Q: What chemical problem does this site on the colicin E3-like ribonuclease domain-containing protein from Actinomycetota pose for a nanobody?

A: It sets aromatic and aliphatic side chains on strands beside loops rich in arginine, so a binder must cover greasy surface while accommodating positive charge. Every structure and outcome here comes from computer prediction, not from an assay.

Q: The target sequence is: MPYQSIPENCFIRRLERYFYRGRHIWISNDRRFRYTWDSLHGEVEAYTRRGWHVGVLDCNGRQIGGAVKGRRIDV

The starting nanobody is: QVQLQESGGGLVEAGGSLRLSCLGSGLYDDLVAMGWFRQAPGKEREFVASISFLGGSTNYADSVKGRFTISRDNAKNTVYLQMSSLKPEDTAVYYCAGIDYLNRLVWGQGTQVTVSS

Modelled complex:
């Protein structure tokens, strides 16, 4: 039930952000990836620039989960 | 599709240094990691080094740790392998490889590195 806000120390707070089709999207520093915040799990979901899911990161930027095939967002 | 092109191979004396480059093109933005493999005559292709684009972590084969460094230049869509303290046993064809978001593997054509004594 409790949604998790983005921790103050989370790396995405320092990234460029835009809003598109109902969600906030962050741009990685190398501009290769797009991130969203999963408020239910307190995790960062990572996508390619074309919106294909590629993994899950923690707030230190370490990968903690793999790609979910076919999962995507509009970017 | 992703295209990978290696360069920088050649003949070098033992103890010398060489930098390999791997230029990516096409759907390069679909890649999530890249690496280097090598194949000596009569042997199977073996892992040398890799770099993740998501977390930036690097991995090295034990035989090259401390001598080789993998790095990337995102502005140039290029990954490098800096090789130092080269030995005759490093002689091989070096291949650049990439892994995309669907876990599909893409290979370059290879570049020959020959280390003479």
């Amino acid at each position: 039930m409790p949604y998790q806000s983005i921790p103050e120390n989370c790396f995405i707070r320092r990234l460029e952000r835009y809003f598109y089709r109902g969600r906030h999207i962050w741009i990685s520093n190398d501009r290769r990836f797009r991130y969203t915040w999963d408020s239910l799990h307190g995790e960062v979901e990572a996508y390619t620039r074309r919106g294909w899911h590629v993994g899950v990161l923690d707030c230190n930027g370490r990968q903690i989960g793999g790609a979910v095939k076919g999962r995507r967002i509009d970017v | 599709q992703v295209q990978l092109q290696e360069s920088g191979g050649g003949l070098v004396e033992a103890g010398g240094s060489l930098r390999l480059s791997c230029l990516g093109s096409g759907l390069y933005d679909d890649l999530v990691a890249m690496g280097w493999f090598r194949q000596a005559p009569g042997k199977e292709r073996e892992f040398v080094a890799s770099i993740s684009f998501l977390g930036g972590s690097t991995n090295y084969a034990d035989s090259v740790k401390g001598r080789f460094t993998i790095s990337r230049d995102n502005a140039k869509n290029t990954v490098y392998l800096q090789m130092s303290s080269l030995k005759p046993e490093d002689t091989a064809v070096y291949y650049c490889a990439g892994i995309d978001y669907l876990n599909r593997l893409v290979w370059g054509q290879g570049t020959q590195v020959t280390v003479s004594s």

Numbering each chain sequentially, how do they meet?

A: The binder's CDR1 lies against target Arg32, Arg49 and Arg50. Its CDR2 covers a hydrophobic patch around target Phe33 and Val54, and its CDR3 reaches target Thr48 and Trp52.

Q: What comes of arginine in place of binder Ser57, with asparagine in place of Arg104?

A: Predicted binding is about unchanged, so the start remains the running best. Neither position, in CDR2 and CDR3 respectively, holds a lasting contact before or after.

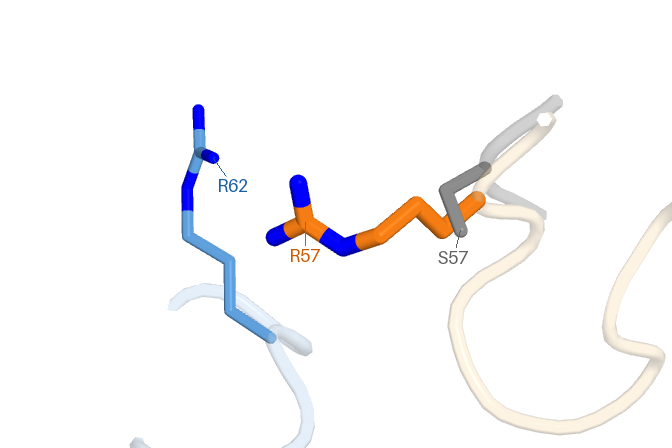
Arginine in place of Ser57 near target Arg62, with the old side chain gray, the new one orange and target residues blue. In every panel, a dashed line is a polar contact in that particular model; the discussion ignores those that don't recur across predictions.

Q: And tyrosine in place of Asp30, with phenylalanine in place of Val32, both in CDR1?

A: This mutant is predicted to bind far worse, with no reliable docked arrangement. It gives up Asp30's salt bridge to target Arg50 and adds bulk where Val32 meets target Val54; either could be responsible.

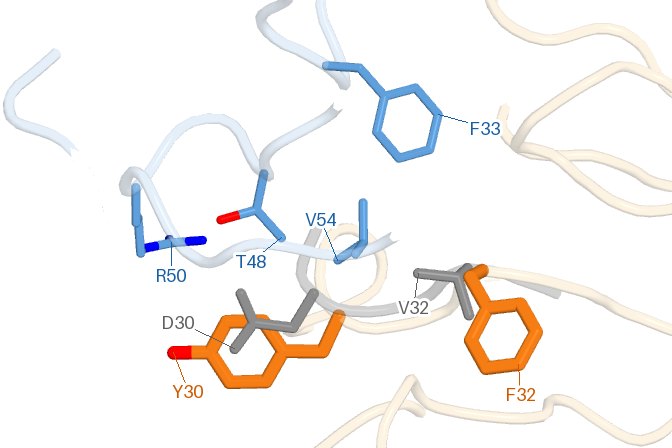
Tyrosine in place of Asp30 and phenylalanine in place of Val32, with target Phe33, Arg50 and Val54.

Q: Lysine in place of Ile99, in CDR3?

A: That is computed to be favorable and becomes the running best. Neither side chain steadily touches the target, so the contacts do not explain the gain.

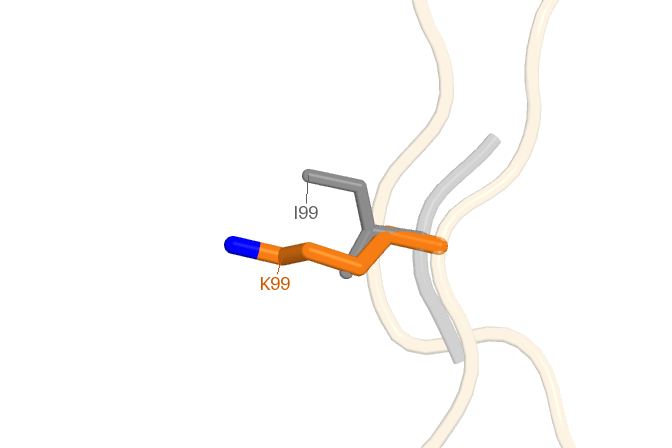
Lysine in place of Ile99, with no target residue close enough to draw.

Q: Alanine in place of Asp30, with glutamate in place of Tyr101 in CDR3?

A: The pair is predicted to weaken binding and is dropped. Like the tyrosine, Glu101 lies against target Thr48 and Trp52, and it adds a hydrogen bond to the threonine and a salt bridge to target Arg50. Ala30 loses its hold on that arginine, and the new bridge apparently does not make up for the combined changes.

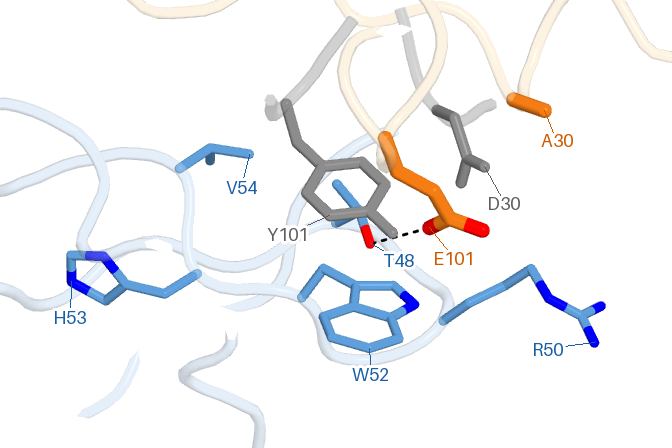
Glutamate in place of Tyr101 and alanine in place of Asp30, with target Thr48, Arg50 and Trp52.

Q: Phenylalanine in place of Asp29, in CDR1?

A: Binding is predicted to be much worse, and the model finds no convincing complex. Asp29 supplies this design's salt bridge to target Arg49, which a neutral ring cannot form.

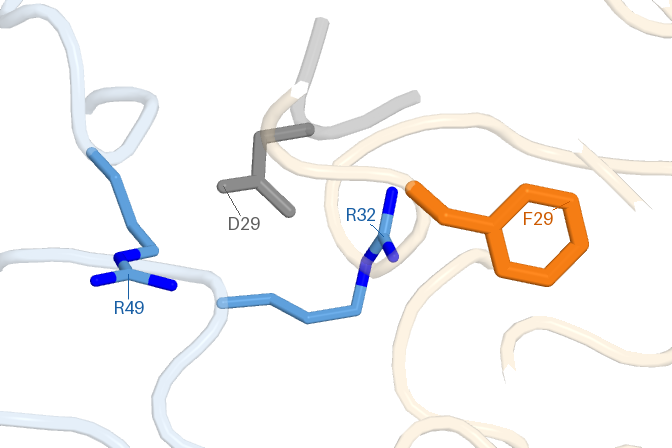
Phenylalanine in place of Asp29, laid onto the earlier pose, with target Arg32 and Arg49.

Q: Tyrosine in place of Leu27, with alanine in place of Leu31?

A: These CDR1 replacements are computed to be strongly unfavorable, leaving the docking uncertain. Leu27 only grazes target Arg50, while Leu31 hydrogen-bonds through its backbone to target Arg32. Alanine retains a backbone, so altered loop shape is a possible cause.

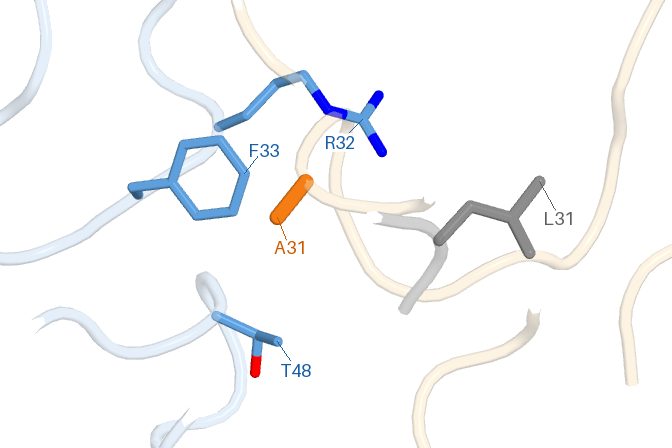
Alanine in place of Leu31, laid onto the earlier pose, with target Arg32 and Phe33.

Q: Serine in place of Asp30, with methionine in place of Phe53 in CDR2?

A: The mutant is predicted to bind far worse and cannot be placed with confidence. It removes both the charge facing target Arg50 and the ring resting on target Arg32 and Phe33, so the blame cannot be divided.

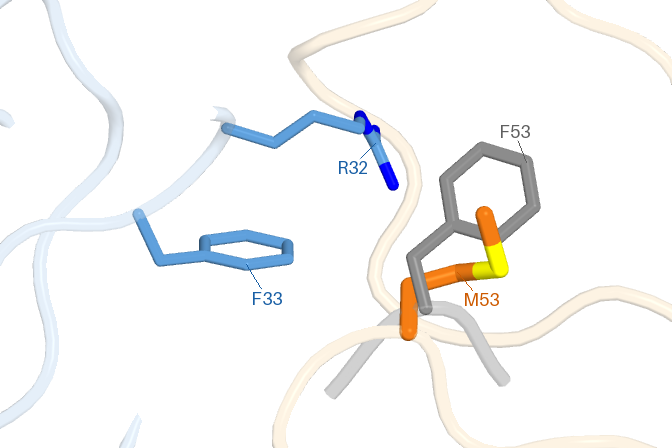
Methionine in place of Phe53, with target Arg32 and Phe33.

Q: Tryptophan in place of Phe53, with isoleucine in place of Ser57?

A: This is predicted to weaken binding. The binder shifts: Trp53 keeps target Phe33 but trades Arg32 for Val54, and Ile57 reaches target Gln63. Binder Tyr28 and Leu31 lose their backbone hydrogen bonds to target Arg32, which may cost more than the new contacts return.

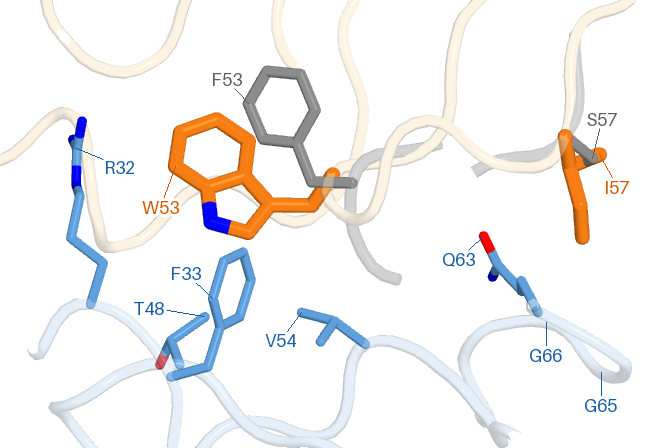
Tryptophan in place of Phe53 and isoleucine in place of Ser57, the old binder laid onto the new pose, with target Arg32, Phe33, Val54 and Gln63.

Q: Isoleucine in place of Tyr101?

A: The replacement is computed to be unfavorable. Isoleucine still touches target Trp52 but exchanges Thr48 for Val54. A flat ring may span the threonine and tryptophan better than a branched chain does.

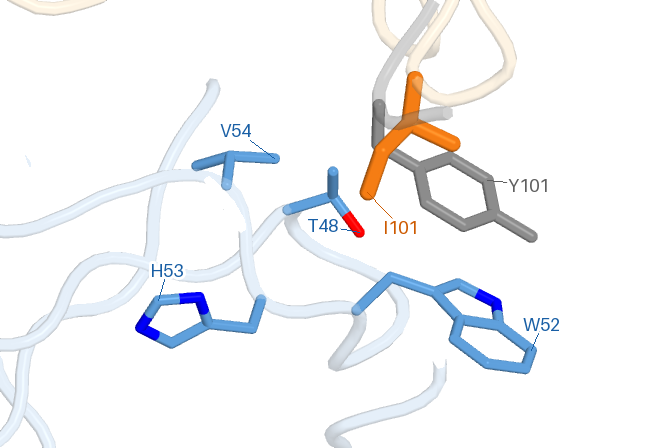
Isoleucine in place of Tyr101, with target Thr48, Trp52 and Val54.

Q: Aspartate in place of Leu27, with histidine in place of Tyr101?

A: This mutant is predicted to bind better and takes over as the running best. His101 keeps the ring contacts with target Thr48 and Trp52. Asp27 merely brushes target Arg49, whose salt bridge passes from binder Asp29 to Asp30. Extra negative charge near the arginines plausibly helps, though neither replacement is isolated.

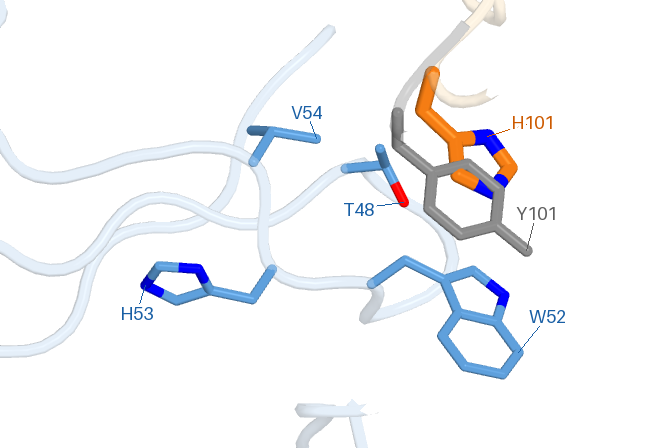
Histidine in place of Tyr101, with target Thr48 and Trp52.

Q: Glutamate in place of Phe53?

A: Alone, it is predicted to weaken binding greatly, and no dependable complex emerges. Although target Arg32 is close, a carboxylate probably cannot replace a ring that also covers target Phe33.

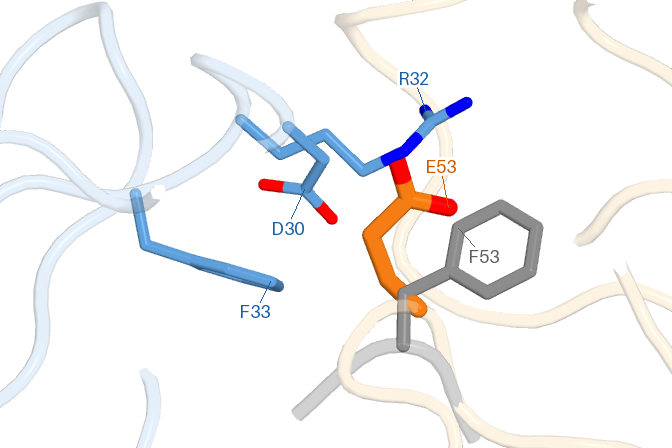
Glutamate in place of Phe53, laid onto the earlier pose, with target Asp30, Arg32 and Phe33.

Q: Phenylalanine in place of Asp29, with isoleucine in place of Gly55 in CDR2?

A: The pair is predicted to bind far better and becomes the running best. Phe29 lies against target Arg32 as well as Arg49, and Ile55 meets target Gln63, where glycine only skimmed target Gly61. Unlike in the earlier phenylalanine mutant, Asp29 has already ceded its salt bridge to binder Asp30, which may free the position for a ring. Ile55 could also account for the gain.

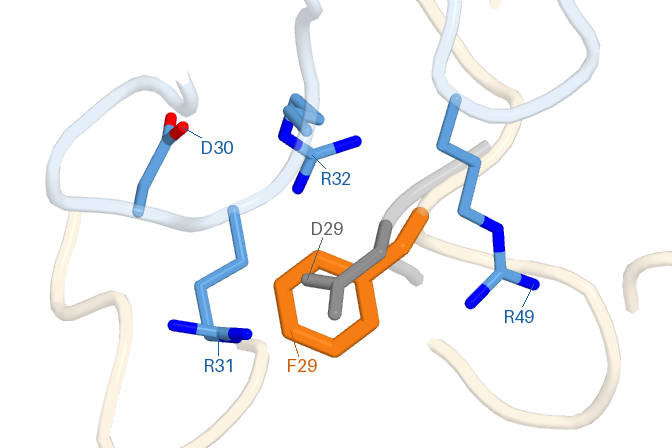
Phenylalanine in place of Asp29, with target Arg32 and Arg49.

Q: Asparagine in place of Asp30?

A: It is computed to be highly unfavorable. Asparagine is similar in size but neutral, and salt bridges to target Arg49 and Arg50 dwindle to glancing contacts. The bridge that binder Asp27 by now makes to target Arg50 also goes. This single replacement suggests that the charge anchors the loop.

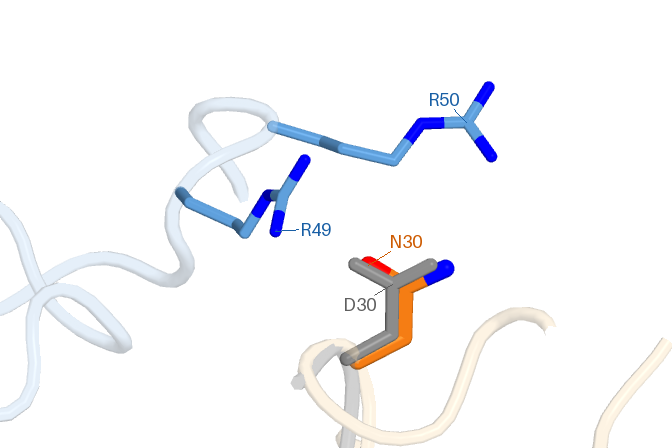
Asparagine in place of Asp30, with target Arg49 and Arg50.

Q: Isoleucine in place of Tyr28 in CDR1, with histidine in place of Phe53?

A: Together they are predicted to weaken binding sharply. Ile28 keeps the backbone hydrogen bond to target Arg32 but loses the ring's packing against it. His53 still touches target Arg32 and Phe33, though it is smaller and more polar, and binder Val32 leaves that phenylalanine.

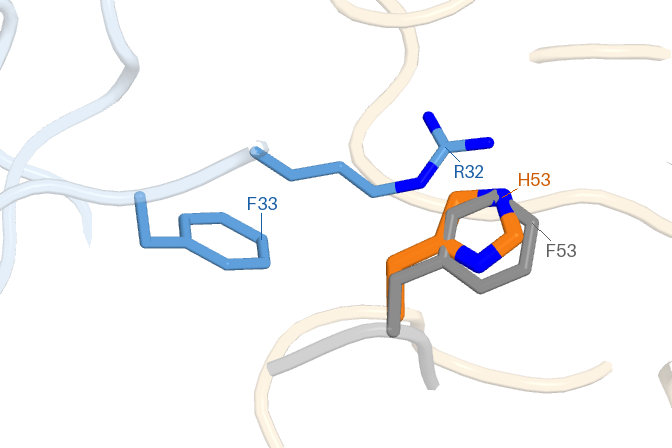
Histidine in place of Phe53, with target Arg32 and Phe33.

Q: Phenylalanine in place of Tyr28, with arginine in place of Leu54 in CDR2?

A: The mutant is predicted to bind much worse, without a trustworthy placement. Position 28, beside target Arg32, loses only a hydroxyl. The likelier problem is putting a charge where leucine nestles among target Phe33, Val54 and Leu57.

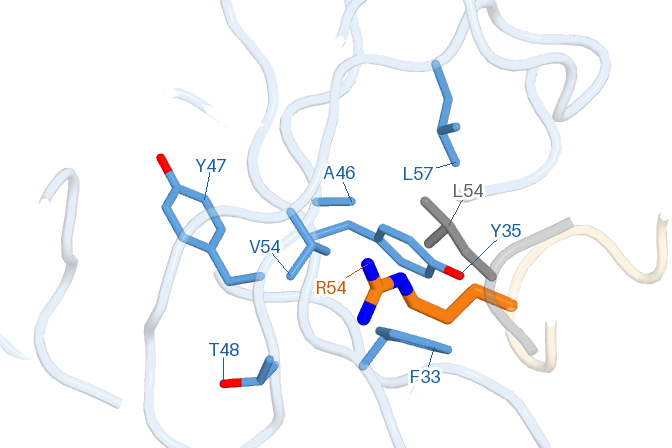
Arginine in place of Leu54, laid onto the earlier pose, with target Phe33, Val54 and Leu57.

Q: Leucine in place of Asp27, with valine in place of Met34 in CDR1?

A: This is computed to be unfavorable. Leu27 only skims target Arg49 and Arg50, forfeiting the salt bridge to the latter. Position 34 makes no lasting contact either way, though an internal effect is possible.

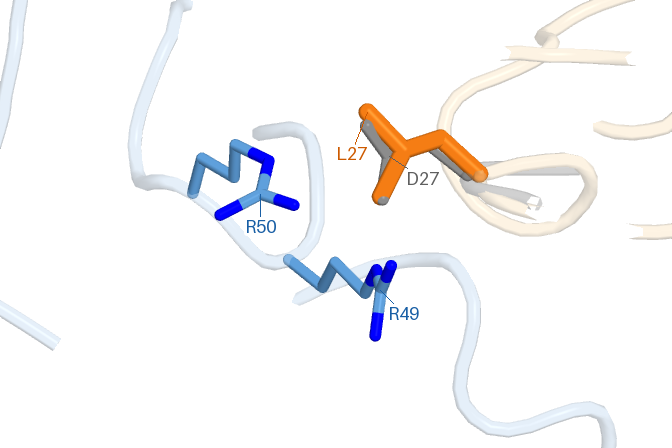
Leucine in place of Asp27, with target Arg49 and Arg50.

Q: Leucine in place of Asp27, with isoleucine in place of Leu54?

A: Predicted binding is far worse, and the docking becomes unreliable. The bridge to target Arg50 is again removed, but the larger drop hints that isoleucine, branching nearer the backbone, fits poorly among target Phe33, Val54 and Leu57.

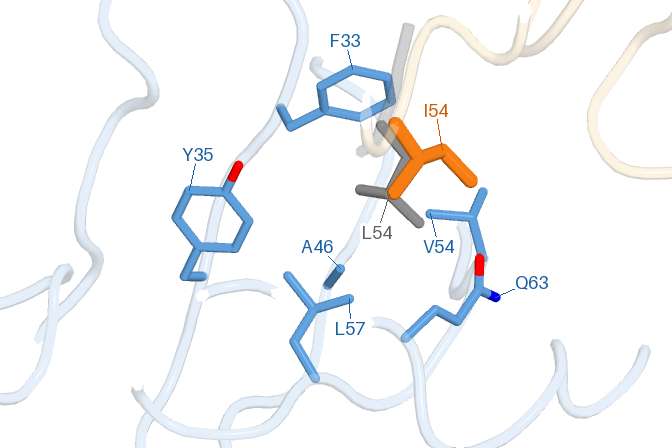
Isoleucine in place of Leu54, with target Phe33, Val54 and Leu57.

Q: Serine in place of Leu31?

A: It is predicted to bind worse. The backbone hydrogen bond to target Arg32 survives, so the contacts offer no explanation; leucine may support the loop's shape.

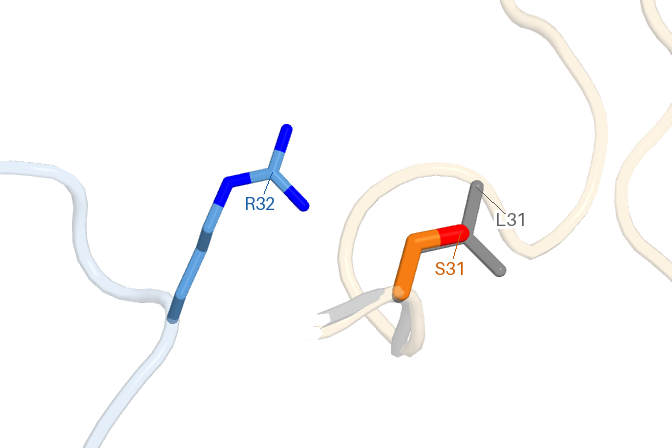
Serine in place of Leu31, with target Arg32.

Q: Tryptophan in place of Phe53, with arginine in place of Ile55?

A: The combination is computed to be strongly unfavorable. Trp53 retains target Arg32 and Phe33, while Arg55 keeps target Gln63 and adds a hydrogen bond to it. The contacts do not show why; a bulkier ring or added positive charge near an arginine-rich surface might be the cause.

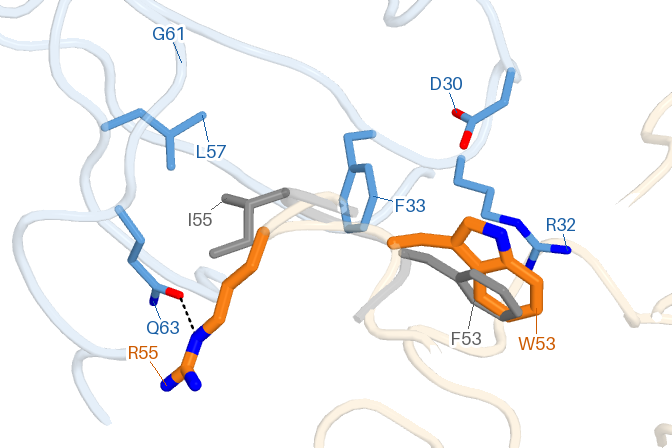
Tryptophan in place of Phe53 and arginine in place of Ile55, with target Arg32, Phe33 and Gln63.

Q: Which design is best overall?

A: The one carrying Asp27, Phe29, Ile55, Lys99 and His101, which is predicted to bind far better than the start, with a confidently modelled interface.

Its sequence is: QVQLQESGGGLVEAGGSLRLSCLGSGDYFDLVAMGWFRQAPGKEREFVASISFLIGSTNYADSVKGRFTISRDNAKNTVYLQMSSLKPEDTAVYYCAGKDHLNRLVWGQGTQVTVSS

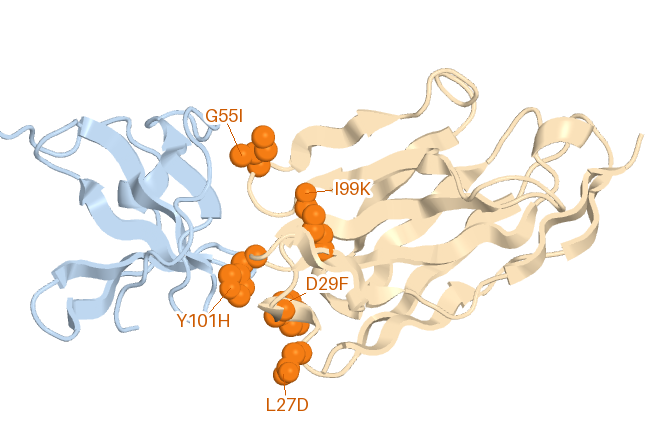
The final complex, target pale blue and binder pale orange, with side chains that differ from the start as orange spheres.

Q: What does this target want from a binder?

A: The predictions favor an acidic, aromatic CDR1. Binder Asp30 pairs with target Arg49 and Arg50, supported by Asp27, while binder Tyr28 and Phe29 lie against target Arg32 and Leu31 holds it through the backbone. In CDR2 they favor Phe53 and Leu54 on the patch around target Phe33, with Ile55 beside target Gln63. In CDR3 they favor a ring at 101 against target Thr48 and Trp52, and Lys99 for reasons unexplained.

They disfavor neutralizing binder Asp30, shrinking Leu31, and putting charge or a different shape at binder positions 53 and 54, though much of that evidence comes from paired replacements. They also caution against trading an acid for a ring until another residue pairs with its arginine.